Researcher: The surface this antibody Fv covers on ATP11, a protein from Oligohymenophorea, combines hydrophobic strand and helix residues with a polar loop.

The target sequence is: MKLSLIERESRDNVVDIWMKYHNNRNENVAYAISKKEYQKLTDRVKQSPMFLMPVKKNENDGNHFMMIGQGQEKTFMYTFLEDFKNNQTNAQPYFVLTIFDELLDKKDIALVRGDIINYKIDKNQANMVLNYSLSSYLKDDLYNKFVYNFNHQTHEFSFDDFKSHFKLE

The starting binder is: VH: QVQLVQSGAEVKKPGASVKVSCKASGYTSGPILTNWMRQAPGQGLEWMGWIFPAIGDTTYADKFQGRVTFTLDTSISTAYMELSRLRSDDTAVYYCARSKLMGYGILEYWGQGTLVTVSS VL: DVVMTQSPLSLPVTLGQPASISCRSSQSLLLSNGNNILHWYLQKPGQSPQLLIYLASNRASGVPDRFSGSGSGTDFTLKISRVEAEDVGVYYCMQGYQTPLTFGQGTKLEIK

The predicted pose of the binder on its target:
Amino acid sequence: MKLSLIERESRDNVVDIWMKYHNNRNENVAYAISKKEYQKLTDRVKQSPMFLMPVKKNENDGNHFMMIGQGQEKTFMYTFLEDFKNNQTNAQPYFVLTIFDELLDKKDIALVRGDIINYKIDKNQANMVLNYSLSSYLKDDLYNKFVYNFNHQTHEFSFDDFKSHFKLE
Amino acid sequence: QVQLVQSGAEVKKPGASVKVSCKASGYTSGPILTNWMRQAPGQGLEWMGWIFPAIGDTTYADKFQGRVTFTLDTSISTAYMELSRLRSDDTAVYYCARSKLMGYGILEYWGQGTLVTVSS
Amino acid sequence: DVVMTQSPLSLPVTLGQPASISCRSSQSLLLSNGNNILHWYLQKPGQSPQLLIYLASNRASGVPDRFSGSGSGTDFTLKISRVEAEDVGVYYCMQGYQTPLTFGQGTKLEIK
Repeated sequence: MKLSLIERESRDNVVDIWMKYHNNRNENVAYAISKKEYQKLTDRVKQSPMFLMPVKKNENDGNHFMMIGQGQEKTFMYTFLEDFKNNQTNAQPYFVLTIFDELLDKKDIALVRGDIINYKIDKNQANMVLNYSLSSYLKDDLYNKFVYNFNHQTHEFSFDDFKSHFKLE
Repeated sequence: QVQLVQSGAEVKKPGASVKVSCKASGYTSGPILTNWMRQAPGQGLEWMGWIFPAIGDTTYADKFQGRVTFTLDTSISTAYMELSRLRSDDTAVYYCARSKLMGYGILEYWGQGTLVTVSS
Repeated sequence: DVVMTQSPLSLPVTLGQPASISCRSSQSLLLSNGNNILHWYLQKPGQSPQLLIYLASNRASGVPDRFSGSGSGTDFTLKISRVEAEDVGVYYCMQGYQTPLTFGQGTKLEIK
């Protein structure tokens, strides 16, 4: 979708068009954030680029696998921890979030798209990863406990609290 | 200014176990892996595996699978390597070393080494 | 497993003369981003190994510029332009490309 084609719409209409376009597709997921959220997110990604992200195999049970998330500027790349253990330097991403800031100043909005690569995660899992990733950077308690500590105060990172929060057991 | 301080030398009999500690101090940016190596007298270096201290996940070299266990005590910033069913050819200096997660396996900081002697 | 082969295994050198150590891997260590995942360490007598060169050609902090690394893919070289007394020890190459991490056999550098 070309962002120039929806630039004339109201803010709420832009979000609605963006969400409807991507929700009808199996290969991606979509979201939208305000300018204030965008600034907070990009600042925290610069400060703390790496994070853990679980992928639940089933809703409401603890069965999962782990991804390593890496943020740089307006992109998040997600690699499987198991792939990293087998090939430390060339683990391929299986999910990528892209943040589009073209309408940031004009409409107080940044659009988010998650692209599923090789269908190693399904659309429901991708939506959960997108929402958990954004909430981990945007909610102060989650950011401090699970992102900031992971990057800067490793001895303060509690994997038990992490597992409890994500209901992994 | 990362420092890795290991426990002192040990003398063990065949069939026993040994547990070597590696205490980290100083600041490191980003998440890390703690690697374990050994070096038999007059021989080269051999990688035994690593532990990811943030979550306790481990990878062991096949040669040591089933005999080695890596553990953590995060409250005192200490990693442990335990080697069981010791043989005389397990006599070596054991090293811990730190690398960055996604850091190309660069072993930037090394402990001072722990001599483990296995003799009857 | 990636096999790392060093030569020579013993390297007696006259003080002030150059030295060269070869390291060969059983498979390419070159990533698509252009990095060669090959590192060099020096273990001085009675000491732990210390990092000299990372990613084939980058000197670690505090390493004198008389040390240089080169090579790509499967063939790598560590050079010392003018050997000094404090350069005595065992030199190891190591691949960080995949687990298990593997070292060369070591090259013992001695002053004649």

Modeller: Every structure and binding effect discussed here is computed, not measured. H: and L: mark the binder's heavy and light chains, target residues have no prefix, and numbering is sequential along each chain.

Researcher: What do L:Gly96→Ala and L:Thr99→Asn do together?

Modeller: The mutant ranks better and becomes the parent. L:Asn99 keeps threonine's hydrogen bond to the Lys85 backbone, while L:Ala96 grazes Thr89, where glycine grazed both Gln88 and Thr89. Such similar contacts leave the gain unexplained.

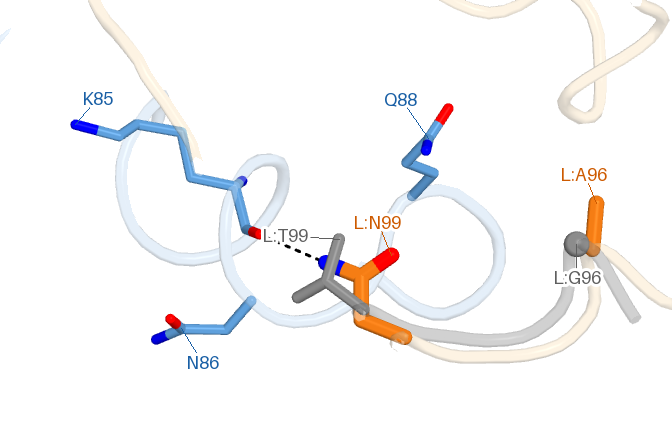
L:Gly96→Ala and L:Thr99→Asn near Lys85, Asn86 and Gln88, with old side chains gray, new ones orange and target residues blue. Only one of the repeated predictions is pictured each time, with dashes for its possible hydrogen bonds; the text goes by what most predictions agree on, which may be fewer bonds.

Researcher: And H:Gly30→Asn with H:Ala54→Tyr?

Modeller: The predicted effect is negative. Tyrosine keeps alanine's contacts with Phe150 and Phe157 and adds hydrogen bonds to Thr154 and the Phe150 backbone, but H:Asn30 lacks glycine's backbone bond to Asn151.

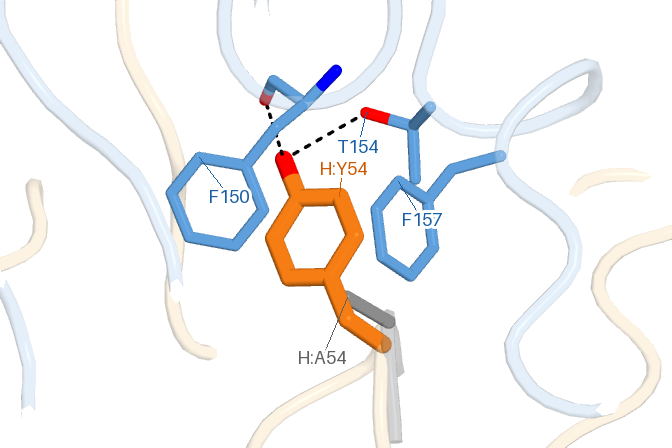
H:Ala54→Tyr beside Phe150, Thr154 and Phe157.

Researcher: What about H:Trp50→His with H:Ile55→Met?

Modeller: Computed binding goes down. Methionine reaches Leu52 and Leu81 as well as Phe159, but histidine gives up tryptophan's packing against Phe84 and Lys85. The smaller ring may cover that helix poorly.

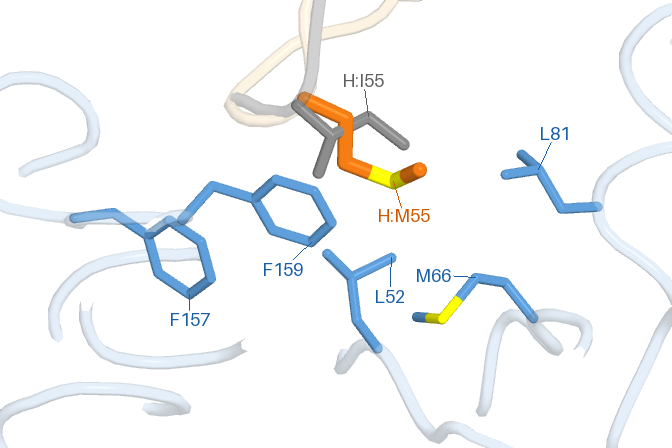
H:Ile55→Met among Leu52, Leu81 and Phe159.

Researcher: How does H:Asp57→Ala fare alone?

Modeller: It is predicted to be advantageous and is carried forward. A salt bridge to Lys85 gives way to faint contact with Leu81, and H:Thr59 replaces H:Thr58 in hydrogen bonding to Lys85. Perhaps stripping water from the aspartate costs more than its salt bridge repays.

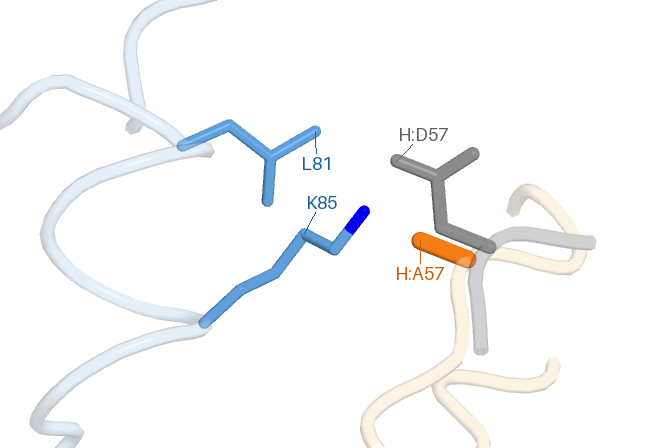
H:Asp57→Ala beside Leu81 and Lys85.

Researcher: And H:Pro31→Phe with H:Met102→Ser?

Modeller: This ranks far worse. Phenylalanine meets Met50 and Phe150, as proline does. Serine hydrogen bonds to Gln70 and still touches Phe84, but both it and H:Leu101 lose Met50, which suggests an underfilled hydrophobic patch.

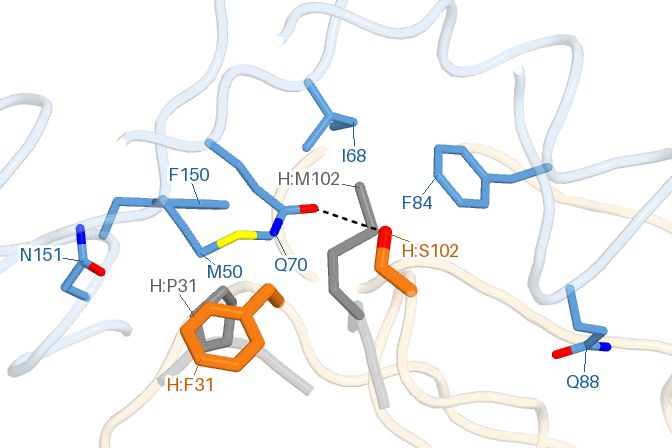
H:Pro31→Phe and H:Met102→Ser with Met50, Gln70, Phe84 and Phe150.

Researcher: What follows from L:Leu31→His and L:Gln98→Thr?

Modeller: The pair is predicted to be damaging. Histidine keeps leucine's Thr89 contact and bonds to that residue's backbone, but loses Asn90. L:Thr98, like the glutamine, only skims the target.

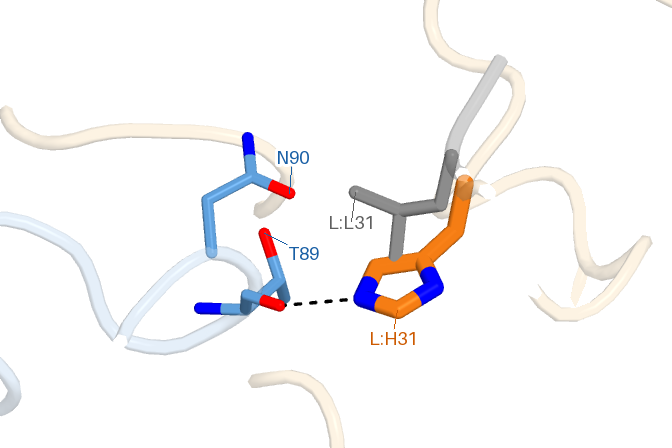
L:Leu31→His beside Thr89 and Asn90.

Researcher: And H:Tyr27→Lys with L:Leu31→Trp?

Modeller: Computed binding goes down sharply. Lysine loses a marginal His152 contact, tryptophan lies against Thr89 and Asn90 as leucine does, and the H:Thr59 bond to Lys85 disappears. These differences hardly explain so large a drop.

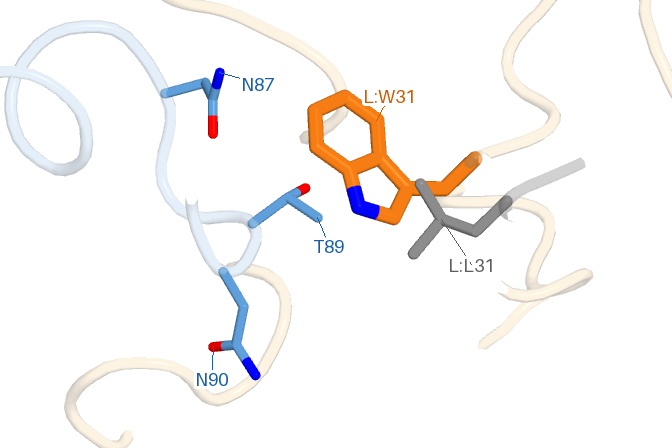
L:Leu31→Trp near Asn87, Thr89 and Asn90.

Researcher: What about H:Trp50→Leu with H:Met102→Ser?

Modeller: The predicted effect is strongly negative. The binder cannot be placed reliably, so its new contacts are unknown. Both original side chains rest on Phe84, and shrinking them together plausibly removes central support.

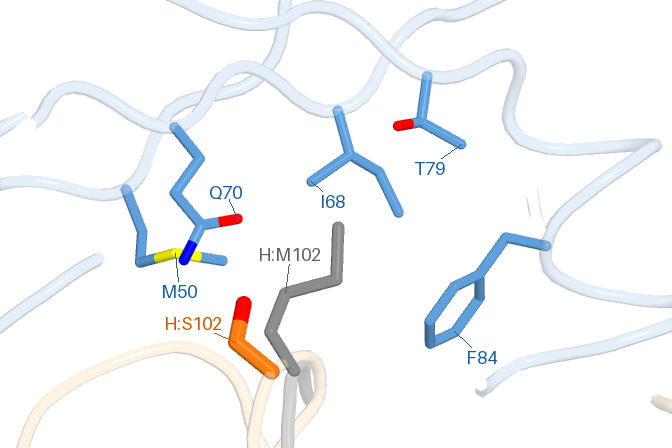
H:Met102→Ser laid onto the parent's pose, near Met50, Ile68, Gln70 and Phe84.

Researcher: How do H:Leu33→Trp and L:Tyr97→Leu compare with the parent?

Modeller: They rank far worse. H:Trp33 adds Lys85 to leucine's Phe84 contact, but H:Trp50 loses Phe84, possibly through crowding. The backbone bond at L:97 moves from Asn87 to Thr89, while L:Ala96 loses its own bond to Thr89.

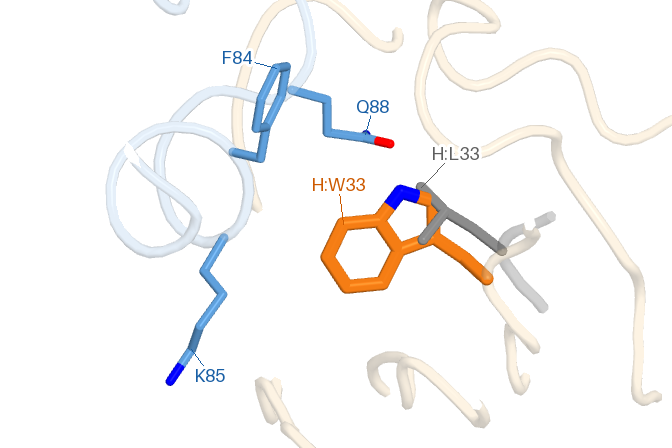
H:Leu33→Trp beside Phe84, Lys85 and Gln88.

Researcher: And L:Leu31→Asp by itself?

Modeller: It is predicted to be very damaging. Leucine covers Thr89 and Asn90, whereas aspartate makes no lasting contact. Although polar, this loop seems to suit a nonpolar partner here.

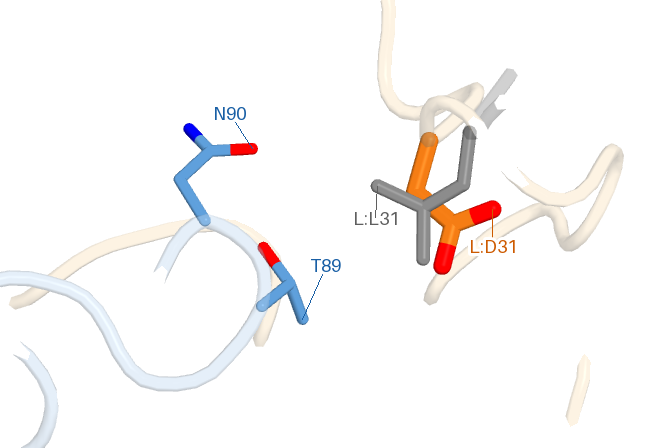
L:Leu31→Asp with Thr89 and Asn90.

Researcher: What do H:Thr59→Tyr and L:Asn99→Leu do?

Modeller: Computed binding goes down steeply. In the parent, both positions hydrogen bond to the Lys85 backbone, and L:Asn99 also bonds to that of Asn86. Tyrosine merely brushes Lys85, and leucine, whose side chain cannot hydrogen bond, settles against Gln88. The L:Ala96 bond to Thr89 goes too.

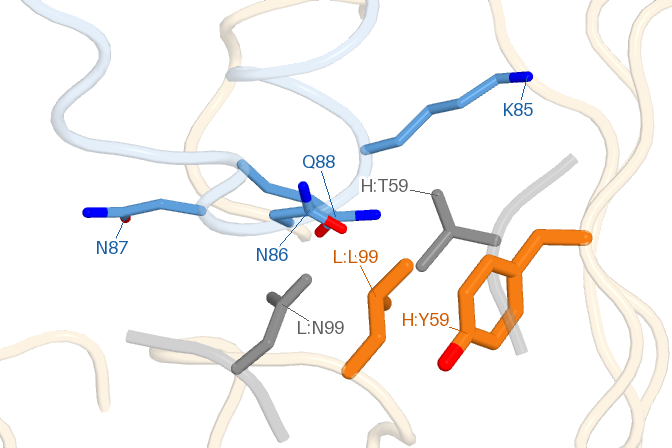
H:Thr59→Tyr and L:Asn99→Leu near Lys85, Asn86 and Gln88.

Researcher: And H:Gly30→Pro with L:Asn99→Thr?

Modeller: The mutant ranks far worse, and no dependable binding arrangement emerges. Proline may prevent the backbone shape that lets glycine bond to Asn151. Threonine bonds to Lys85 in the starting design, so proline is the likelier cause, though the pair cannot settle that.

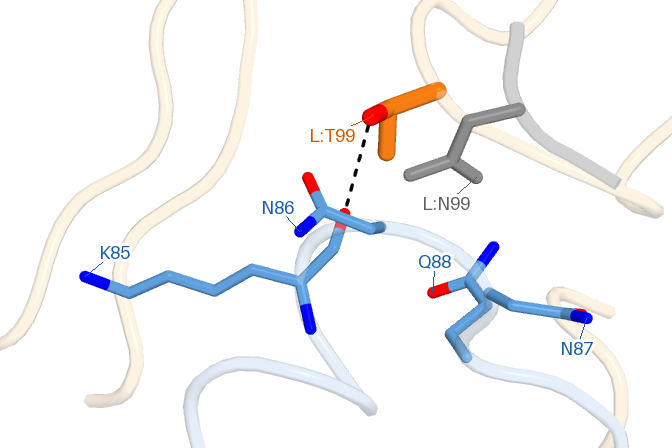
L:Asn99→Thr near Lys85, Asn86 and Gln88.

Researcher: What about H:Thr34→Ile with L:Asn33→Asp?

Modeller: The predicted effect is positive, making this the parent. Neither position holds a target contact before or after. H:Ile55 gains packing against Leu81, so the benefit may be indirect, but its cause is unclear.

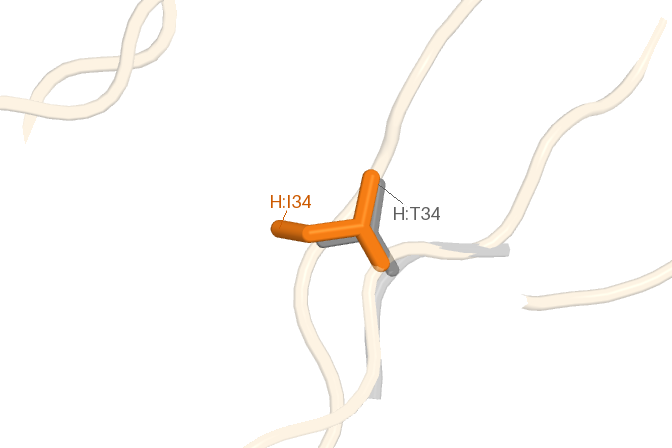
H:Thr34→Ile, with no target residue close enough to draw.

Researcher: And H:Ala57→Lys with H:Met102→Leu?

Modeller: They are predicted to be highly damaging. Lysine packs against Leu81 and forms a salt bridge with Glu82, while leucine retains methionine's partners. H:Tyr27 and H:Thr28 gain hydrogen bonds, but H:Trp50 and H:Thr59 lose their hold on Lys85, and H:Ile55 loses Leu81. Disturbance along that helix may outweigh the gains.

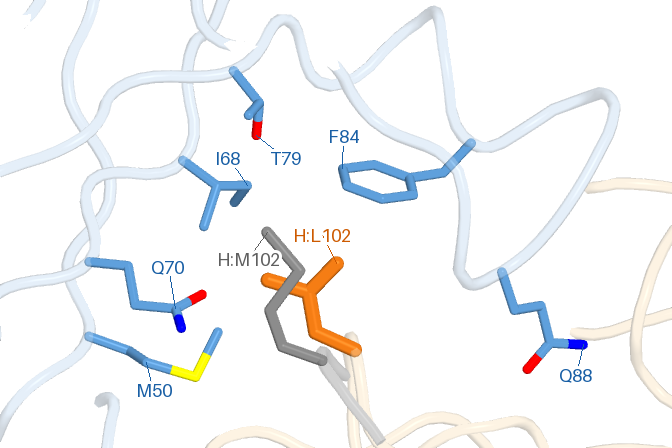
H:Met102→Leu among Met50, Ile68, Gln70 and Phe84.

Researcher: How does H:Gly30→Thr with H:Ala54→Phe fare?

Modeller: It ranks far worse. Phenylalanine adds Thr154 to alanine's contacts, but threonine loses the backbone bond to Asn151. This echoes the asparagine and tyrosine pair, again without separating the two positions.

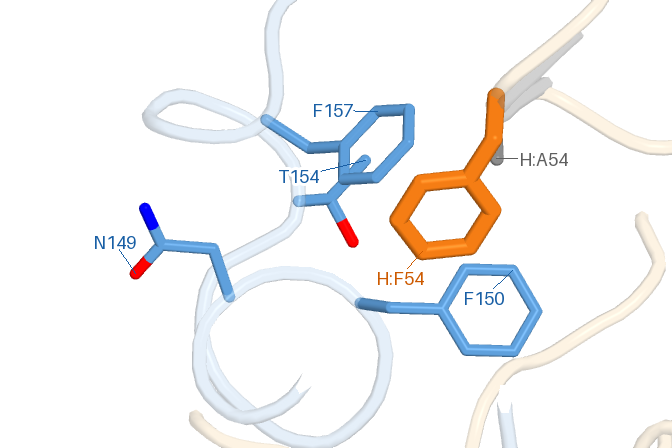
H:Ala54→Phe beside Phe150, Thr154 and Phe157.

Researcher: Which design ranks best overall?

Modeller: The one carrying H:Thr34→Ile, H:Asp57→Ala, L:Asn33→Asp, L:Gly96→Ala and L:Thr99→Asn. It ranks far better than the start, with a confidently predicted interface.

Its sequence is: VH: QVQLVQSGAEVKKPGASVKVSCKASGYTSGPILINWMRQAPGQGLEWMGWIFPAIGATTYADKFQGRVTFTLDTSISTAYMELSRLRSDDTAVYYCARSKLMGYGILEYWGQGTLVTVSS VL: DVVMTQSPLSLPVTLGQPASISCRSSQSLLLSDGNNILHWYLQKPGQSPQLLIYLASNRASGVPDRFSGSGSGTDFTLKISRVEAEDVGVYYCMQAYQNPLTFGQGTKLEIK

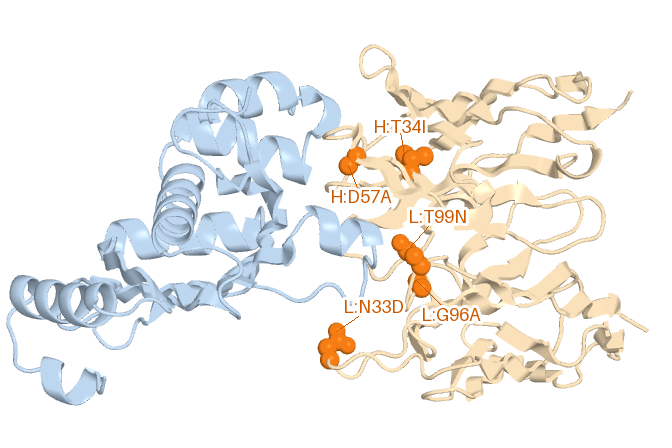
The whole final complex, with the target pale blue, the binder pale orange and side chains that differ from the start as orange spheres.

Researcher: What does this target want from a binder?

Modeller: The predictions favor hydrophobic cover over Met50, Ile68 and Phe84, shared among a large aromatic at H:50, leucines at H:33 and H:101, and methionine at H:102. Around Phe150, they favor keeping H:Pro31, H:Phe52, H:Ile55 and a small H:Ala54, with H:Gly30 bonding to the Asn151 backbone.

The backbone of Lys85 and Asn86 appears to suit short polar partners, H:Thr59 and L:Asn99, while Thr89 takes backbone bonds from L:Ala96 and L:Tyr97. The clearest preferences come from single changes: alanine over aspartate at H:57, and leucine over aspartate at L:31.

More tentatively, since those changes come paired, the predictions favor avoiding smaller residues at H:50 and H:102, extra bulk at H:33, H:54 and H:59, and replacement of H:Gly30. An added hydrogen bond or salt bridge is no assurance of better computed binding when existing contacts are lost.